Scientist: The target is a bacterial BrnT family toxin, with the sequence: MKLDGFEWDDGNWPKCAKHSVSKAEIEFVLMHTPMVMPDRSPVTQEARFNAVGVTEQGRHLFVVFTLRPRGEGMRLRPISARYMHEKEIKRYEQ

The starting antibody Fv is: VH: QVQLVQSGAEVKKPGASVKVSCKAFGYTSTNYPIHWVRQAPGQGLEWVGWISFQIGLANYAQKFQGRVTMTRDTSISTAYMELSRLRSDDTAVYYCARSKPITRILVIWGQGTMVTVSS VL: DIQMTQSPSSVSASVGDRVTIACRASESVKNRLNWYQQRPGKAPQLLIYAASNLQSGVPSRFSGSGSGTDFTLTINSLQPEDFATYYCQQGLKVPVTFGGGTKLEIK

Co-folded model of the target and the binder:
Amino acid sequence: MKLDGFEWDDGNWPKCAKHSVSKAEIEFVLMHTPMVMPDRSPVTQEARFNAVGVTEQGRHLFVVFTLRPRGEGMRLRPISARYMHEKEIKRYEQ
Amino acid sequence: QVQLVQSGAEVKKPGASVKVSCKAFGYTSTNYPIHWVRQAPGQGLEWVGWISFQIGLANYAQKFQGRVTMTRDTSISTAYMELSRLRSDDTAVYYCARSKPITRILVIWGQGTMVTVSS
Amino acid sequence: DIQMTQSPSSVSASVGDRVTIACRASESVKNRLNWYQQRPGKAPQLLIYAASNLQSGVPSRFSGSGSGTDFTLTINSLQPEDFATYYCQQGLKVPVTFGGGTKLEIK
Repeated sequence: MKLDGFEWDDGNWPKCAKHSVSKAEIEFVLMHTPMVMPDRSPVTQEARFNAVGVTEQGRHLFVVFTLRPRGEGMRLRPISARYMHEKEIKRYEQ
Repeated sequence: QVQLVQSGAEVKKPGASVKVSCKAFGYTSTNYPIHWVRQAPGQGLEWVGWISFQIGLANYAQKFQGRVTMTRDTSISTAYMELSRLRSDDTAVYYCARSKPITRILVIWGQGTMVTVSS
Repeated sequence: DIQMTQSPSSVSASVGDRVTIACRASESVKNRLNWYQQRPGKAPQLLIYAASNLQSGVPSRFSGSGSGTDFTLTINSLQPEDFATYYCQQGLKVPVTFGGGTKLEIK
């Protein structure tokens, strides 16, 4: 399955961003070796993933996203994004 | 203990393709990316690219863009690197390594796969 | 891309010696500098991460220091098993890049 970019529409943007996180920061984090984990929601029909990564400027983001089929590939659809606290960062850098 | 075990040595002619596998054994987590690093005989280490094991997202060094494809099969805990249109200067040992994702510390390395490209 | 430069490219030393190896980055990598040891015919192994932290199982005769652009690996009281090639690697930015290596040979 080939990942073929991002899905943005009025359903997720700007709603997914908290505290002025930009679309560019979310895309950068997802494309630059993020830690990716499945979300542990047991009743969801749409699989969610959590990503932890660092923006070009050095800030840590926590991004929740889904994968959506588009043609022969998949697109990443961000659901929420926020900057992380230092205590939380250390948990993921362990 | 986590261990990465790679497929065996390959001998190829110029123009061919090679696909190297990297299987994870032991306590395995799909949260950490797999990197591919190569080393030509007598030379240093050269980064080829990385793949997210969870979702299959990959990114490649510019030098390899268009010739390398990284994939994975989560059901057998295996990552793959395929390099096409081989040339003699692709002769190298190819390593897979699992990193911490954010800090990009390459903690666990496979044993390496020698790929020899000769006429 | 961040270029990593190691010096010297090789060094001859005796068991018991103290050896230092330098690594310089073309721009700041903060503390995201890792060191690897590669014995002949073997895969690299992580030695030091985040500039100065010893990986589990690494002898205390190894130490790392530096930040920003200038880093040093030091081996105190060199042992026979330390004759190997050493690589620095920055983990701040993609693409990940390595120094050219320093081969440590027995005198």

All structures and binding effects discussed here are inferred by computation, not observed.

The first mutation is L:asparagine 53 to threonine, numbering sequentially along each chain, with H: for heavy, L: for light and no prefix for the target. What happens?

Colleague: L:Asn53, in CDR-L2, has no steady contact with the toxin. Predicted affinity is about the same. Threonine makes no lasting contact either, which probably explains it, and the start remains our working design.

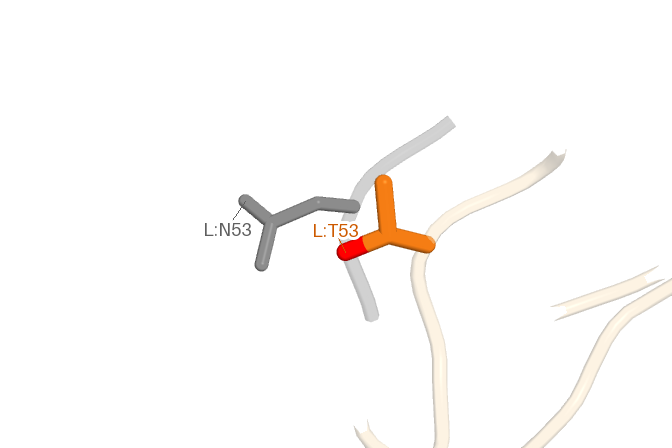
L:asparagine 53 to threonine, with the old side chain gray and the new one orange; target residues, blue in close-ups, are too distant to appear here. In every panel, a dashed line is a polar contact in that particular model; the text goes by what most predictions agree on, which may be fewer bonds.

Scientist: What about H:glutamine 54 to serine?

Colleague: This CDR-H2 glutamine rests against the target's Val36 and Pro38. Predicted affinity is higher, so the working design takes the serine. It hydrogen-bonds to the backbone of Val36, in a target strand. Nearby, H:Gly56 gains a backbone-to-backbone hydrogen bond with Met1, as does H:Ala58 with Met1 and Leu3. The shorter side chain may let the loop settle along the toxin's N-terminus.

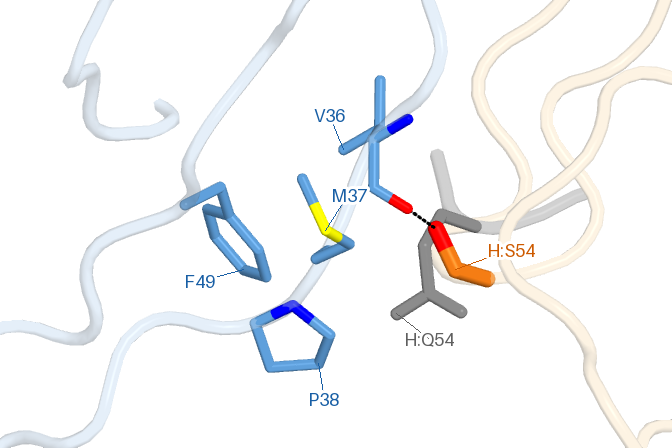
H:glutamine 54 to serine, beside target Val36, Met37, Pro38 and Phe49.

Scientist: And H:asparagine 31 to valine?

Colleague: In CDR-H1, H:Asn31 touches Met35 and Met37 and shares a backbone hydrogen bond with Val36. Predicted affinity hardly moves, and asparagine stays. Valine keeps only the Met35 contact, while H:Asn59 gains a hydrogen bond to the Met31 backbone. The lost contacts seem either dispensable or compensated.

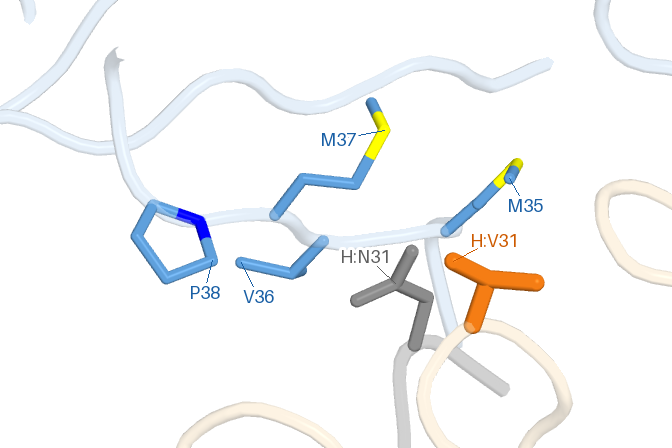
H:asparagine 31 to valine, with target Met35 through Pro38.

Scientist: How does H:asparagine 31 to glutamate compare?

Colleague: It replaces the same asparagine, alongside Met35, Val36 and Met37. This mutant has lower predicted affinity and is set aside. Glutamate touches both methionines but lacks the Val36 bond. Valine lacks that bond too, so a likelier cause is the negative charge placed against nonpolar side chains.

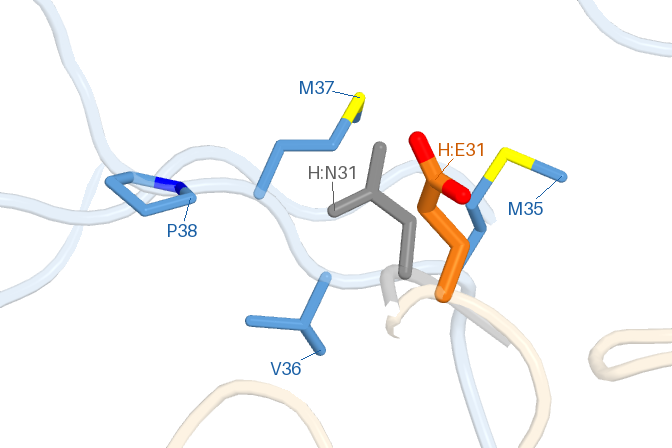
H:asparagine 31 to glutamate, with target Met35 through Pro38.

Scientist: What does H:leucine 57 to histidine do?

Colleague: The CDR-H2 leucine lies against a hydrophobic patch of Met1, Leu3, Met74 and Leu76. Predicted affinity is far lower, so leucine is retained. Histidine touches Leu3 and Met31 but leaves the rest of the patch, and H:Gly56 loses its backbone bond to Met1. A rigid, polar ring probably fits poorly here and disturbs the neighboring backbone.

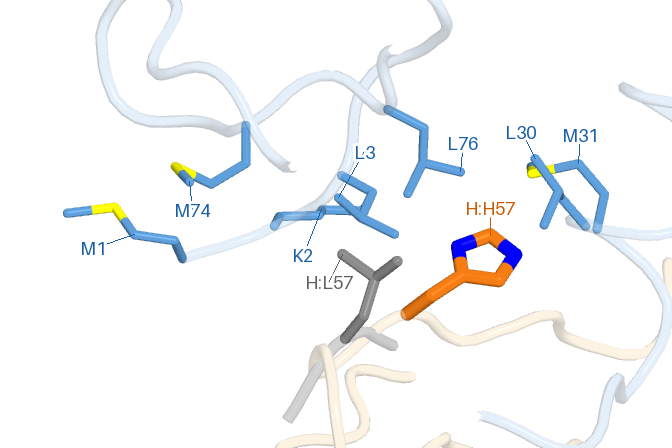
H:leucine 57 to histidine, among target Met1, Leu3, Met31, Met74 and Leu76.

Scientist: And H:serine 99 to glutamine?

Colleague: H:Ser99, in CDR-H3, makes no consistent contact with the target. The mutant's predicted affinity is higher, and it becomes the working design. Glutamine hydrogen-bonds to both the backbone and the side chain of Thr33, in a target loop. Its length apparently brings an amide to polar groups that serine cannot reach, outweighing the loss of the bond between H:Ala58 and Leu3.

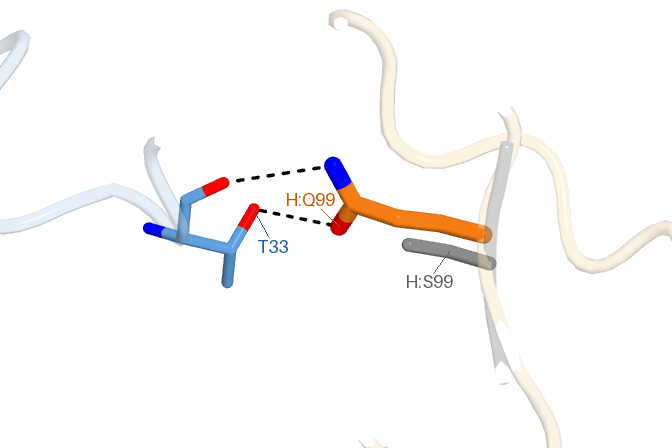
H:serine 99 to glutamine, next to target Thr33.

Scientist: What comes of L:lysine 93 to histidine?

Colleague: This CDR-L3 lysine leans on Phe28 and Glu56, forming a salt bridge with the latter. Predicted affinity is essentially unchanged, and lysine stays. Histidine touches the same residues and hydrogen-bonds to Glu56, suggesting that a polar partner can stand in for the salt bridge.

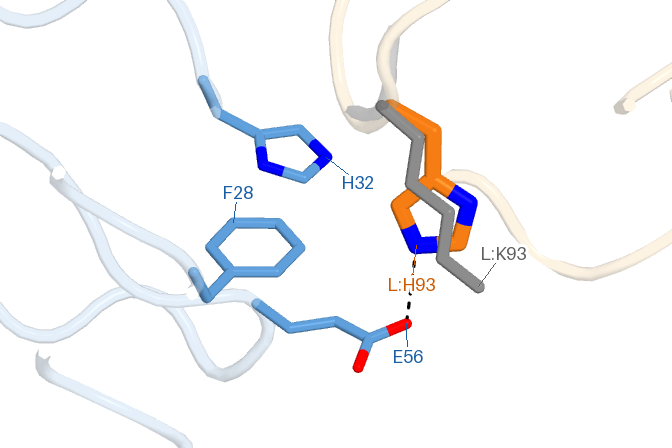
L:lysine 93 to histidine, near target Phe28, His32 and Glu56.

Scientist: How about H:proline 33 to threonine?

Colleague: H:Pro33, in CDR-H1, sits against the target's Thr33. Predicted affinity comes out higher, and the mutation is carried forward. The new H:Thr33 preserves that contact and adds a hydrogen bond to the backbone of Pro34. H:Ala58 regains its Leu3 bond and H:Tyr60 meets Lys2, although H:Asn31 and H:Tyr32 lose some contact with the target strand. The benefit plausibly comes from supplying a hydrogen-bond donor, which proline lacks, in a similarly compact residue.

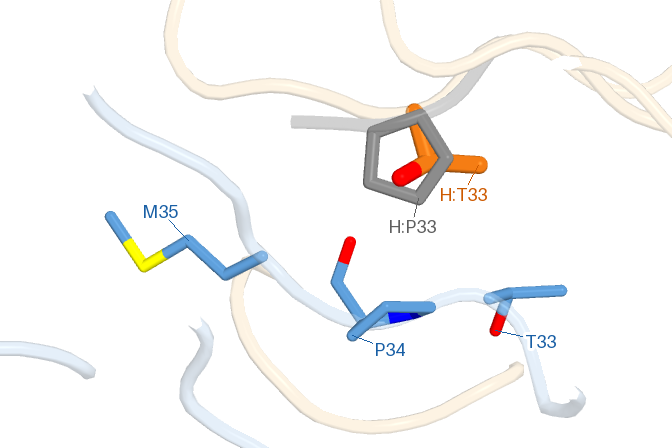
H:proline 33 to threonine, facing target Thr33, Pro34 and Met35.

Scientist: What happens with L:arginine 32 to alanine?

Colleague: This CDR-L1 arginine forms a salt bridge with Glu93 in the starting model, but in the working design it only grazes Val54 and Thr55. Predicted affinity holds about level, and the mutation is not kept. Alanine has no stable contact, so the arginine seems to contribute little at this stage.

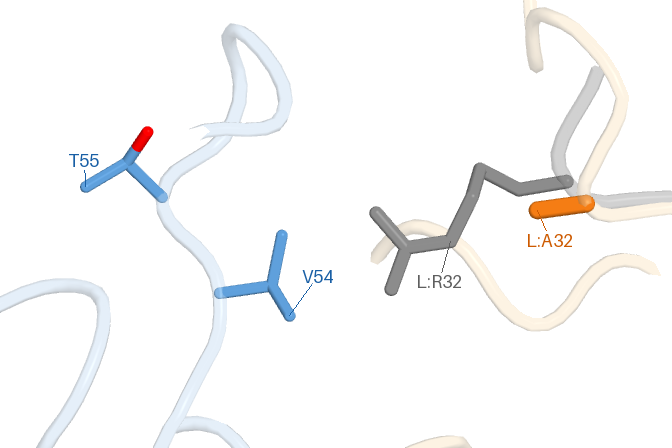
L:arginine 32 to alanine, near target Val54 and Thr55.

Scientist: And H:leucine 57 to glycine?

Colleague: The leucine now contacts Leu3, Met74 and Leu76. Predicted affinity is about the same, leaving the working design as it is. Glycine merely brushes Met1, Leu3 and Met74, but H:Trp50 picks up Leu3 and Met31, which may compensate. Since removing the side chain is tolerated, histidine's penalty looks more like a poor fit than a need for leucine.

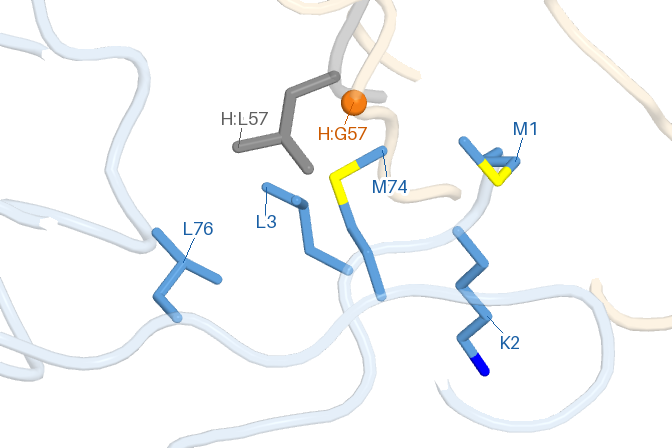
H:leucine 57 to glycine, with target Met1, Lys2, Leu3, Met74 and Leu76.

Scientist: What about H:glutamine 99 to histidine?

Colleague: The glutamine hydrogen-bonds to the backbone and side chain of target Thr33. With histidine, predicted affinity is far lower, so glutamine remains. The ring still touches that threonine but forms neither bond, and H:Trp50 loses contact with Pro34. Taken with serine, this suggests that polarity helps here only with suitable reach and geometry.

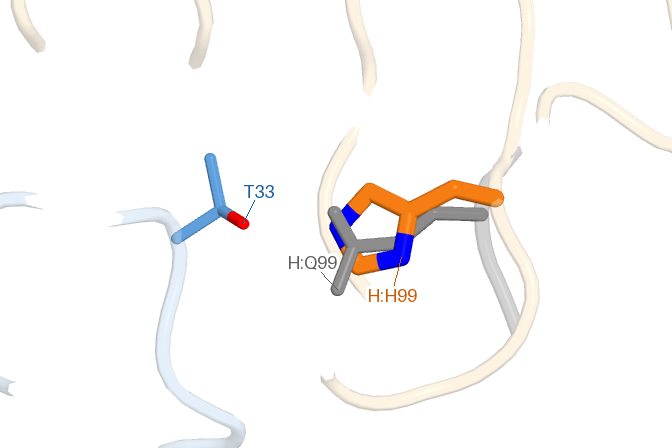
H:glutamine 99 to histidine, next to target Thr33.

Scientist: How does L:valine 94 to glutamine fare?

Colleague: L:Val94, in CDR-L3, lies against His32 and hydrogen-bonds to it through its own backbone. Predicted affinity is lower, and valine is kept. Glutamine preserves those interactions and even adds a bond to the Met31 backbone, but contacts elsewhere with target Thr33, Pro34 and Glu56 drop away. Partly burying a long polar side chain may cost more than the added bond returns.

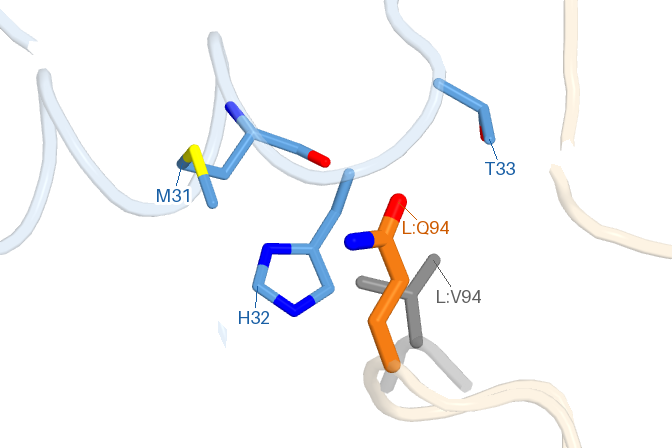
L:valine 94 to glutamine, beside target Met31, His32 and Thr33.

Scientist: And H:serine 52 to threonine?

Colleague: The CDR-H2 serine only skims Val36. There is no appreciable change in predicted affinity, so serine stays. Threonine makes fuller contact with Val36, while H:Thr33 stops resting on the target's Thr33. The gain and loss may simply cancel.

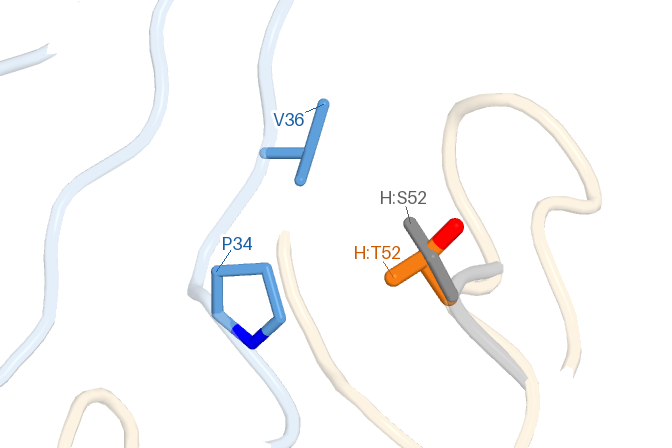
H:serine 52 to threonine, with target Pro34 and Val36.

Scientist: What does H:isoleucine 102 to glycine do?

Colleague: From CDR-H3, the isoleucine reaches Val52, Gly53 and His60 in the target's strands, and Tyr92 and Glu93 in a helix. This mutant is lower in predicted affinity and is dropped. Glycine gives up that packing for a backbone hydrogen bond with Val54, while L:Arg32 bonds to the backbone of Thr55 and Glu56. These polar gains apparently cannot replace a hydrophobic side chain filling the space between strands and helix.

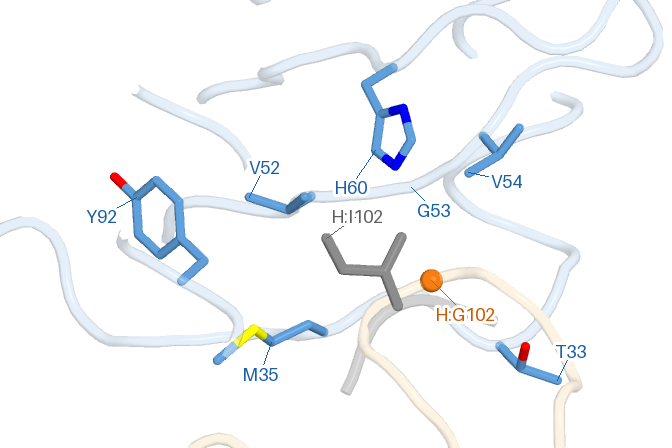
H:isoleucine 102 to glycine, among target Val52, Gly53, Val54, His60 and Tyr92.

Scientist: How about H:asparagine 31 to threonine?

Colleague: In the current working design, the asparagine touches only Met35. Predicted affinity is similar, and the mutation is not adopted. Threonine makes the same contact. As with valine, a small uncharged residue seems sufficient here.

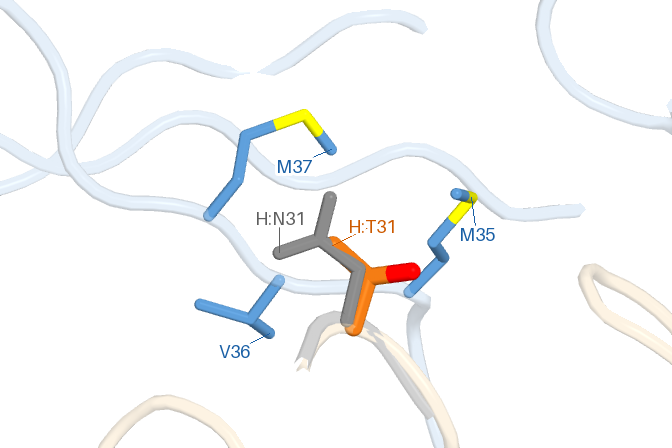
H:asparagine 31 to threonine, along target Met35, Val36 and Met37.

Scientist: And H:arginine 104 to histidine?

Colleague: This CDR-H3 arginine lies across target His32 and Thr33, hydrogen-bonding to the backbone of the former and the side chain of the latter. Predicted affinity is much lower, so arginine stays. Histidine makes the same kinds of contact with the same residues, so these do not explain the drop. Arginine's charge or reach may matter, as may the packing lost by H:Thr33, H:Trp50 and L:Lys93, but the cause is uncertain.

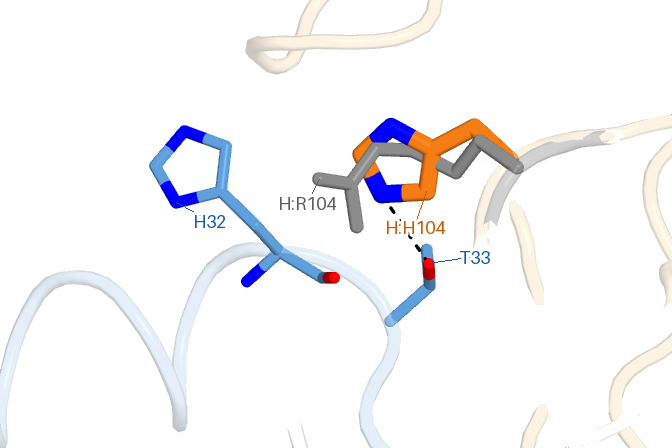
H:arginine 104 to histidine, against target His32 and Thr33.

Scientist: What about L:valine 94 to leucine?

Colleague: The valine, as before, touches His32 and bonds to it through the backbone. Predicted affinity is roughly unchanged, and valine remains. Leucine keeps both interactions and also reaches target Thr33. Some extra bulk appears acceptable, which points to polarity as glutamine's likelier problem.

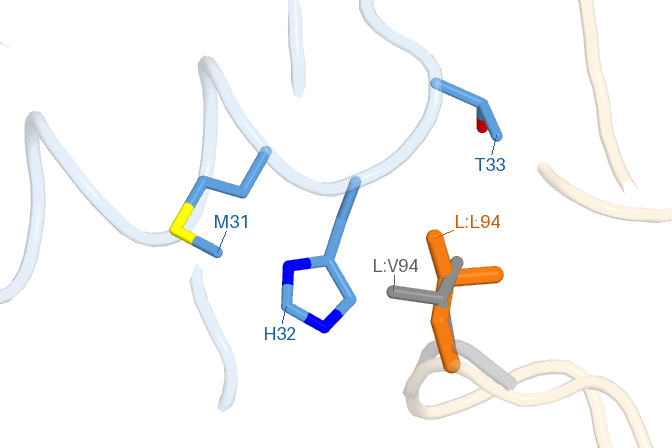
L:valine 94 to leucine, beside target Met31, His32 and Thr33.

Scientist: Which design is best overall?

Colleague: The one combining H:glutamine 54 to serine, H:serine 99 to glutamine and H:proline 33 to threonine. Its predicted affinity is far higher than the start's, and its interface is modelled with confidence.

Its sequence is: VH: QVQLVQSGAEVKKPGASVKVSCKAFGYTSTNYTIHWVRQAPGQGLEWVGWISFSIGLANYAQKFQGRVTMTRDTSISTAYMELSRLRSDDTAVYYCARQKPITRILVIWGQGTMVTVSS VL: DIQMTQSPSSVSASVGDRVTIACRASESVKNRLNWYQQRPGKAPQLLIYAASNLQSGVPSRFSGSGSGTDFTLTINSLQPEDFATYYCQQGLKVPVTFGGGTKLEIK

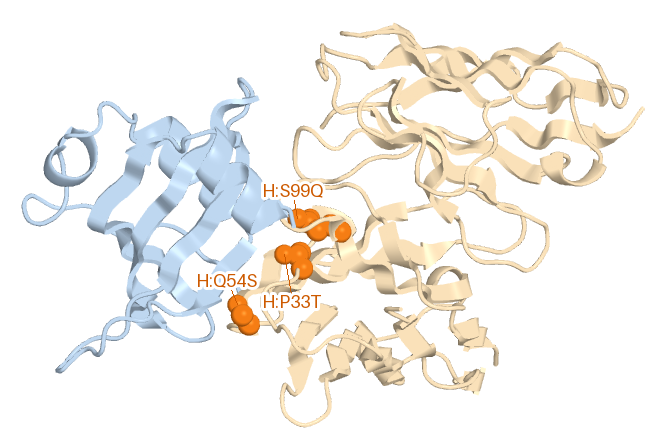
The whole final complex, with the target pale blue, the binder pale orange and the side chains that differ from the start as orange spheres.

Scientist: So what does this target want from a binder?

Colleague: The predictions favor well-placed hydrogen bonds along the target's His32 to Val36 stretch, especially to its backbone. That means small hydroxyl side chains at H:Thr33 and H:Ser54, a longer amide at H:Gln99, and arginine at H:104. They also favor a CDR-H2 backbone that pairs with the toxin's N-terminus through H:Gly56 and H:Ala58.

Around those bonds, they favor hydrophobic bulk at H:Ile102 and a nonpolar residue such as valine or leucine at L:94. H:Trp50 and H:Ile55 add nonpolar contact in the model, though no mutant tests them. The substitutions tried at H:52, L:32, L:53 and L:93 make little predicted difference.

The choices to avoid, on these predictions, are histidine at H:57, H:99 or H:104 above all, followed by glutamate at H:31, glutamine at L:94 and glycine at H:102. An added hydrogen bond is expected to help only when the residue also suits the space around it.